# Side-chain swaps in a minibinder against a NUDIX hydrolase

The target is a NUDIX hydrolase from Streptosporangiaceae.

Target sequence: MTSGTPRGPPHTDPLGQGPGLDRDSFGHAAVANKGSGDDGSRRLLMVERSDGHGWAVPGGYVEPGEDPAHAAVRGLEEETGLTLGGVPWRVLPARYVPDPRASDEAWMVTVPSTVHLDPLPHGGLPAVAGADDTERAAWVRADIYIDLAAHLAAVYRGRVFAAHRAMLTEPLG

Starting binder sequence: SNEEIVEGVEALQEAAYRVRGEDRKLLVELLRQINIYFYKPEKADAEGLERIIRMAREGASIEELLREARRFMEERRRR

Here is the predicted structure of the unmutated complex.
Amino acid sequence: MTSGTPRGPPHTDPLGQGPGLDRDSFGHAAVANKGSGDDGSRRLLMVERSDGHGWAVPGGYVEPGEDPAHAAVRGLEEETGLTLGGVPWRVLPARYVPDPRASDEAWMVTVPSTVHLDPLPHGGLPAVAGADDTERAAWVRADIYIDLAAHLAAVYRGRVFAAHRAMLTEPLG
Amino acid sequence: SNEEIVEGVEALQEAAYRVRGEDRKLLVELLRQINIYFYKPEKADAEGLERIIRMAREGASIEELLREARRFMEERRRR
Repeated sequence: MTSGTPRGPPHTDPLGQGPGLDRDSFGHAAVANKGSGDDGSRRLLMVERSDGHGWAVPGGYVEPGEDPAHAAVRGLEEETGLTLGGVPWRVLPARYVPDPRASDEAWMVTVPSTVHLDPLPHGGLPAVAGADDTERAAWVRADIYIDLAAHLAAVYRGRVFAAHRAMLTEPLG
Repeated sequence: SNEEIVEGVEALQEAAYRVRGEDRKLLVELLRQINIYFYKPEKADAEGLERIIRMAREGASIEELLREARRFMEERRRR
């Protein structure tokens, strides 16, 4: 039974056709906190999905007239309450991810934005809490992927949302 | 002290999970303002936020915290 595995992204990108990607575009906000808290580990802000599919990178679907970097920041604020002004966001190249709403062969495009925050003056982490459409927001150990997955399992009985695993195994910058 | 600030913010975060709906949205918005204050402090906002953080650390009830959060938001809108 091989029908349940989604196919890879389309091969029709030699001309850089942007218009077809706007319908299913997403912006992810990867927010890391350098050397934070009591153990010095890098922390990554994550949210627990309300649909039970696990912990994901915050973000938002692109709305009409919105670029994906703006959608990422908007989604971050809506899902976690974290508002960041004047921080050095870095926008990464667009990539394909499985569409969690899709039946079989759909992919969507995401444009990740990353930032690495300096520690706060009081030594703690920025205040976050899950919004109505997320169960929880939390700063998760993220020096390496194995630490992240173990943190979610041990502390929250949670798992990484499968569609975001590839993105989370890559260096954050 | 820094430890007192951290304790108060943690108490506010926990309080947000004890409410739902519009009350939860209010506390999440308060946490948003606290983050703005820590990254770019403003004198007028700082006093109100520091008071609420202290109230949370000292064990103020959720009803008291919601009332103070509403008052803070109303004062911010008038500016």

All structures and outcomes described here are computed predictions, and none has been checked by experiment.

## A16V

The A16V swap is predicted to boost binding relative to the starting design. Ala16, in the binder's first helix, only grazes target Ala129, whereas valine packs against it. The two extra methyl groups probably close a small gap beside this nonpolar side chain. Val16 is carried forward.

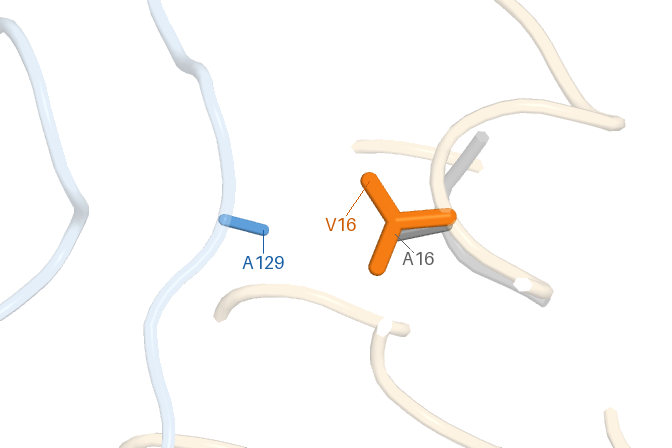
The A16V swap beside target Ala129, with the old side chain in gray, the new one in orange and the target in blue. Dashes in these pictures mark polar contacts in a single prediction; some don't hold up in repeat predictions, and the text doesn't count them.

## Y17M

The Y17M mutant is far inferior by the score to the best design so far. Binder Tyr17, in helix 1, lies against target Ala129, Gly130 and Arg136 and hydrogen-bonds to the backbone of Gly130 and Ala137. With methionine, the binder cannot be placed reliably on the target. A flexible thioether offers neither a flat ring nor a hydroxyl, so the loss plausibly involves both packing and polar anchoring. Tyr17 stays.

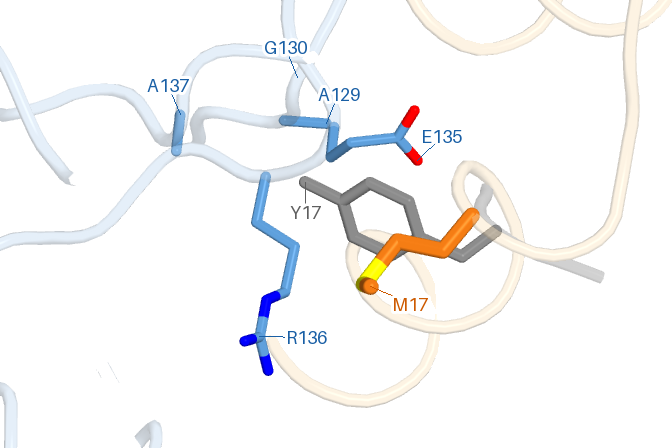
The Y17M swap with target Ala129, Gly130, Arg136 and Ala137.

## N35W

N35W is predicted to destabilize the complex severely. In the binder's second helix, Asn35 rests on target Pro126 and Ala127 and forms a hydrogen bond with the Ala127 backbone. The tryptophan mutant has no dependable binding geometry, so its contacts are unknown. The indole may be too bulky for a site where a small amide approaches the target's main chain, and the swap is dropped.

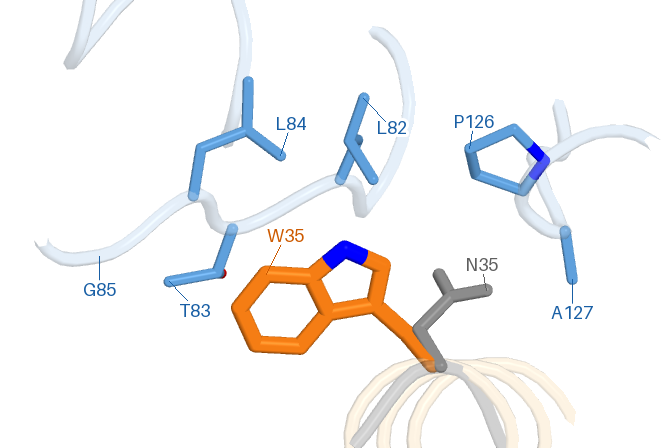
The N35W mutant laid onto the earlier design's pose, with target Leu82 to Gly85, Pro126 and Ala127.

## N35M

At the same position, N35M is expected to diminish binding sharply. Methionine is slimmer and more adaptable than tryptophan, yet the modelled complex is again uncertain. It cannot reproduce the amide's hydrogen bonding to target Ala127, which suggests that nonpolar packing is a poor substitute for a polar contact here. The binder keeps Asn35.

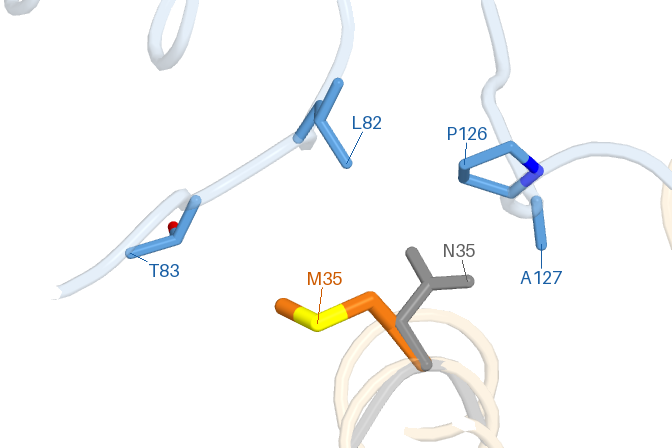
The N35M mutant superimposed on the earlier design's pose, with target Leu82, Thr83, Pro126 and Ala127.

## N35S and F38R

Combining N35S with F38R gives a mutant that is greatly inferior by the score. Both positions lie in binder helix 2, where Asn35 bonds to the backbone of target Ala127 and Phe38 packs against target Leu120 and His122. No trustworthy arrangement emerges for the new pair. Serine may fall short of Ala127, and arginine puts a charge where an aromatic ring meets a leucine, but this mutant cannot separate the two effects. Neither swap is kept.

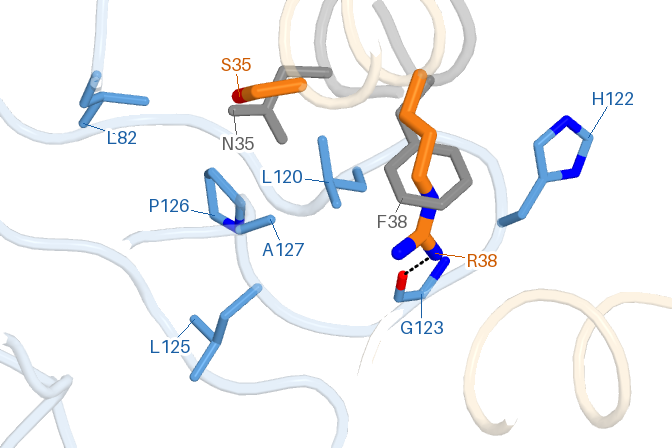
The N35S and F38R swaps with target Leu82, Leu120, His122, Pro126 and Ala127.

## V28N

V28N is predicted to stabilize the complex. Val28, in binder helix 2, makes only glancing contact with target Gly81, and asparagine instead brushes target Ala129, Gly130 and Ala131. Elsewhere, binder Gln13 stops packing against target Ala127. An amide may suit the accessible backbone of this loop of small residues, although such light contacts do not fully explain the gain. Asn28 joins Val16 in the best design so far.

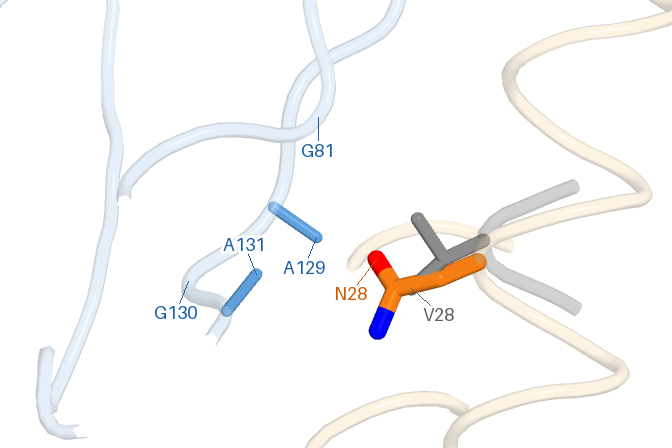
The V28N swap with target Gly81, Ala129, Gly130 and Ala131.

## N35S

Made alone on the updated design, N35S is predicted to diminish binding greatly. Binder Asn35 contacts target Pro126 and Ala127 as before, while the serine mutant finds no well-defined position on the target. Serine is polar but shorter, and in this setting it probably cannot maintain the hydrogen bond to the Ala127 backbone. The swap is thus costly here even without F38R, and it is not retained.

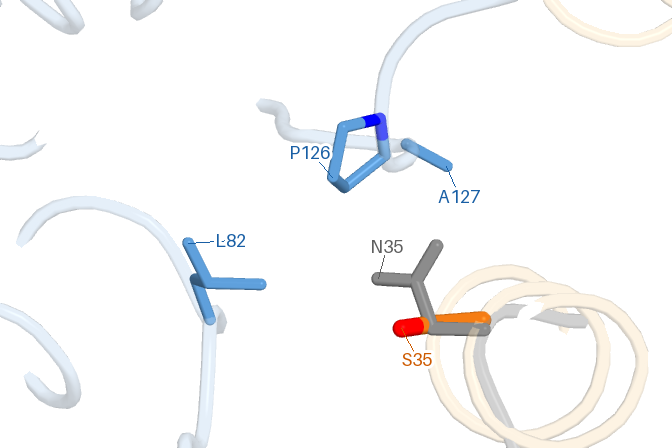
The N35S mutant laid onto the earlier design's pose, with target Leu82, Pro126 and Ala127.

## L31I and K40L

The mutant carrying L31I and K40L is superior by the score. In binder helix 2, Leu31 packs against target Ala127, and isoleucine extends that contact to Val128. Lys40, in the binder loop after this helix, has no consistent partner, whereas leucine settles against target Gly85. Both swaps add nonpolar contact, so either could account for the gain.

The surrounding interface also adjusts. Binder Val6 gains packing against target His122, binder Gln13 regains target Ala127, and binder Arg24 forms a hydrogen bond to the backbone of target Glu135. Meanwhile, binder Tyr17 loses its packing against target Gly130, and binder Asn35 no longer rests on target Pro126 and Ala127. Both swaps are carried forward.

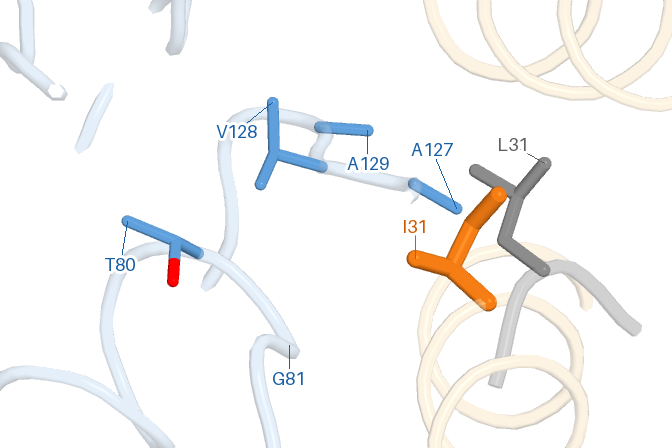
The L31I swap with target Thr80, Gly81 and Ala127 to Ala129.

## I5L and R32Q

Together, I5L and R32Q are predicted to destabilize the complex markedly. Ile5, in binder helix 1, packs against target His122, a contact that leucine fails to hold. Arg32, in binder helix 2, lies on target Gly81 and hydrogen-bonds to Thr83, while glutamine only packs against Thr83.

Binder Val6, Val9 and Gln13 also lose their packing against target His122, Ala127 and Val128, respectively. This apparent loosening of helix 1 may outweigh the packing that binder Tyr17 and Asn35 recover on target Gly130 and Pro126. The share of each swap is unknown, and both are discarded.

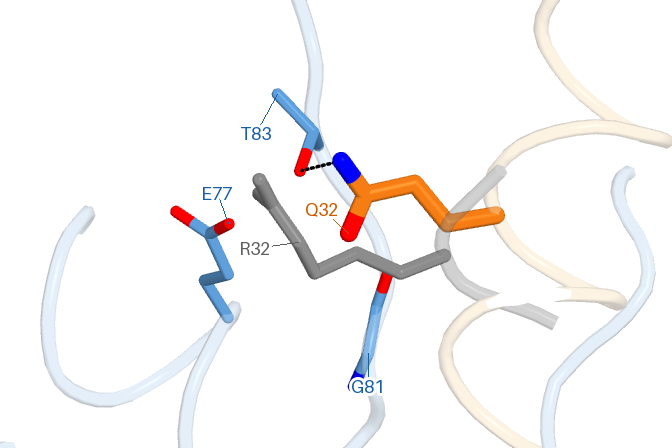
The R32Q swap with target Glu77, Gly81 and Thr83.

## I5N and Y17E

By the score, the I5N and Y17E mutant is far inferior to the best design so far. It gives up the isoleucine that meets target His122 and the tyrosine that lies against target Ala129 and Arg136, and its bound position is unresolved. Glutamate might seem a natural partner for that arginine, but it lacks the ring and, when charged, cannot donate a hydrogen bond to the backbone. Either swap could be responsible, and neither is adopted.

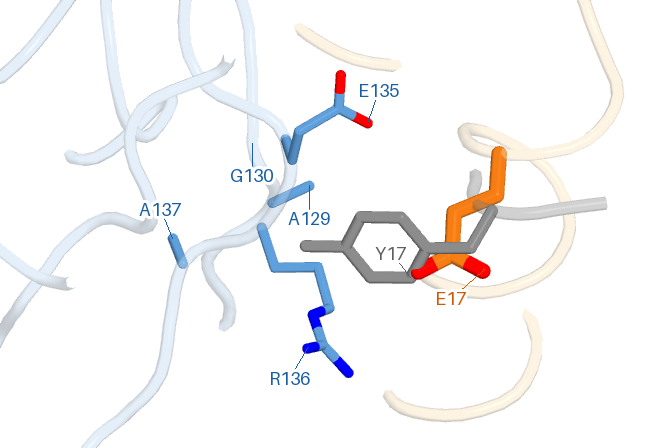
The Y17E swap with target Ala129, Gly130 and Glu135 to Ala137.

## I5L and Y39N

Pairing I5L with Y39N is expected to diminish binding substantially. Binder Ile5 contacts target His122, and Tyr39, at the end of binder helix 2, covers a hydrophobic patch formed by target Leu84, Leu120 and Pro126. The mutant yields no reliable complex. A small polar amide is probably a poor cover for that patch, but I5L also appears in an earlier unfavorable pair, so the loss cannot be assigned to Y39N alone. Both original residues remain.

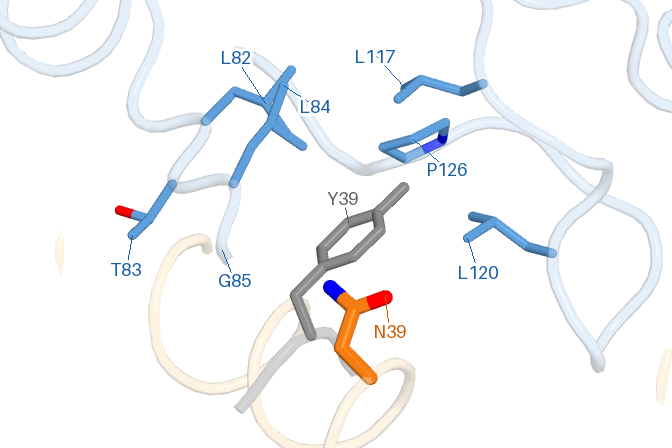
The Y39N swap with target Leu82, Leu84, Leu117, Leu120 and Pro126.

## N2R

N2R is predicted to destabilize the complex strongly. Asn2, at the start of binder helix 1, packs against target His122. Arginine preserves that contact and adds a hydrogen bond to the backbone of target Pro121, while binder Asn35 regains packing against target Ala127. These contacts do not explain the result, and they show that an added hydrogen bond need not improve a design. Asn2 is kept.

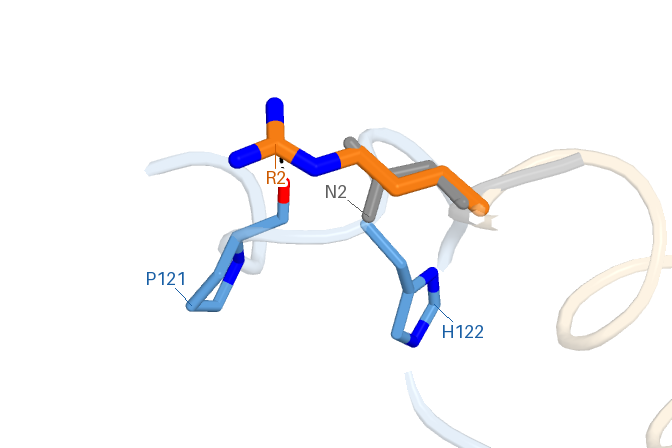
The N2R swap with target Pro121 and His122.

## I36T

The I36T mutant proves far inferior by the score. Ile36, in binder helix 2, leans on target Thr83, but the smaller, more polar threonine makes no lasting contact. Binder Asn35 trades packing against target Thr83 for Ala127, and binder Leu40 loses target Gly85. The isoleucine therefore seems to help hold this end of the helix against the target strand, and it stays in place.

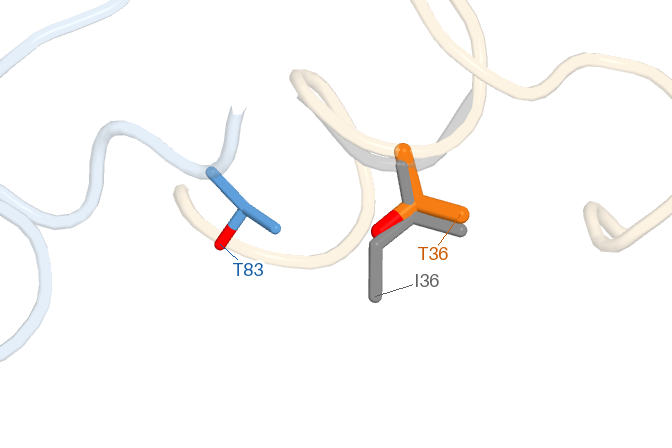
The I36T swap beside target Thr83.

## N35S and M73I

N35S together with M73I is predicted to boost binding. By this stage, binder Asn35 packs against target Leu82 and Thr83 and hydrogen-bonds to the backbone of Gly81 and Ala127. Serine keeps the packing but bonds to the Thr83 backbone instead, and binder Ile34 gains contact with target Ala127. Position 73, in binder helix 4, has no persistent contact with the target as either methionine or isoleucine.

The contrast with the earlier serine mutants points to context. L31I and K40L may have brought position 35 closer to the target strand, within reach of a short hydroxyl side chain. An indirect effect of M73I on the binder's fold is also possible, and no mutant distinguishes these explanations. Both swaps enter the best design so far.

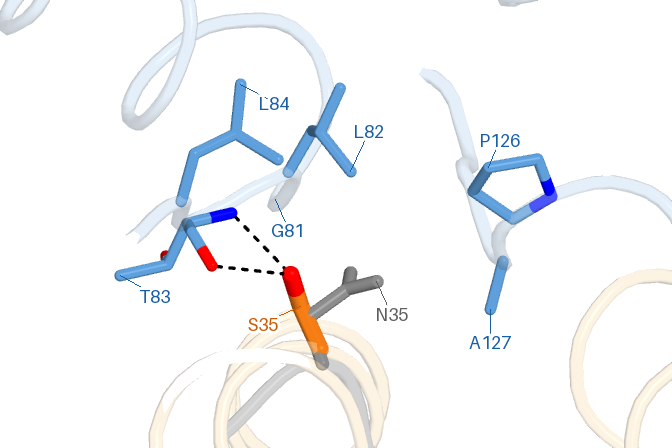
The N35S swap with target Gly81 to Leu84, Pro126 and Ala127.

## Y17F and S35N

Y17F combined with the reversion S35N is predicted to destabilize the complex greatly. Phenylalanine retains the ring of binder Tyr17 but lacks the hydroxyl for bonding to the backbone of target Gly130 and Ala137. The reversion removes the serine that bonds to target Thr83, and the mutant cannot be positioned with confidence. Because asparagine is compatible with a defined interface in earlier designs, the missing tyrosine hydroxyl is the likelier cause, though it is not tested alone. Neither swap is kept.

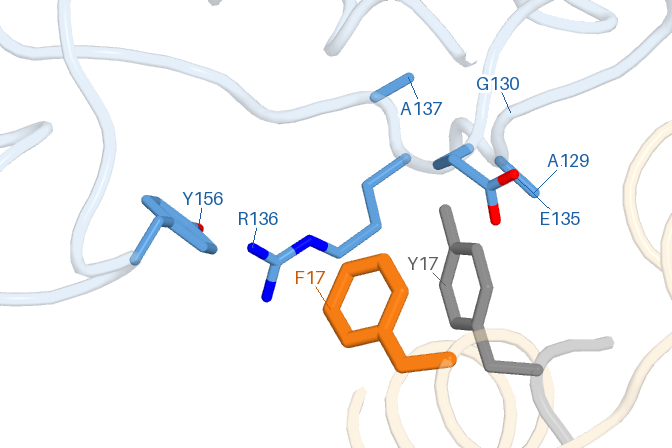
The Y17F swap with target Ala129, Gly130, Arg136, Ala137 and Tyr156.

## The final design

The best design overall carries A16V, V28N, L31I, N35S, K40L and M73I. It is far superior by the score to the starting binder, and its interface is predicted with confidence.

Final binder sequence: SNEEIVEGVEALQEAVYRVRGEDRKLLNELIRQISIYFYLPEKADAEGLERIIRMAREGASIEELLREARRFIEERRRR

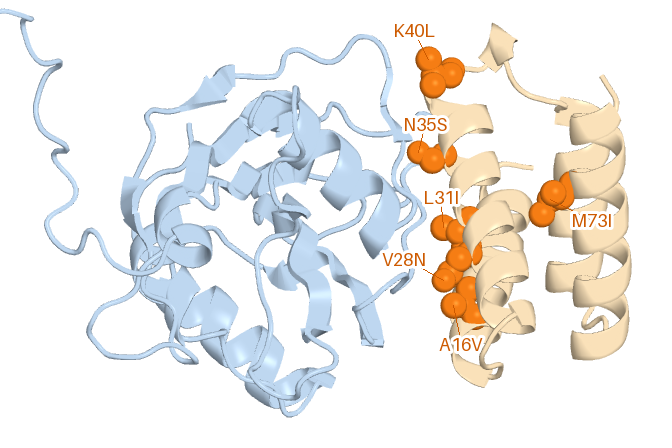
The whole final complex, with the target in pale blue, the binder in pale orange and the side chains that differ from the start as orange spheres.

## What the predictions favor against this target

The predictions favor a binder that combines hydrogen bonds to the target's backbone with close nonpolar packing. Along the target loop from Ala127 to Ala131, aliphatic side chains at binder positions 9, 16, 31 and 34 supply packing, while binder Gln13, Tyr17, Arg24 and Asn28 bond to the main chain. Tyrosine is preferred at position 17, probably for both its ring and its hydroxyl. Nearby, binder Arg20 forms a salt bridge with target Glu135, although no swap tests its value.

On the target segment from Gly81 to Gly85, the favored arrangement has binder Arg32, hydrophobic residues at positions 36 and 40, and a small polar residue at position 35. Whether asparagine or serine serves better there appears to depend on the rest of the design. Around target Leu120, His122 and Pro126, the binder retains the aromatic Phe38 and Tyr39, along with Asn2, Ile5 and Val6.

Single swaps argue against methionine at binder position 17, large nonpolar residues at 35, threonine at 36 and arginine at 2. The replacements at positions 5, 32, 38 and 39 also look best avoided, though that evidence comes only from paired swaps.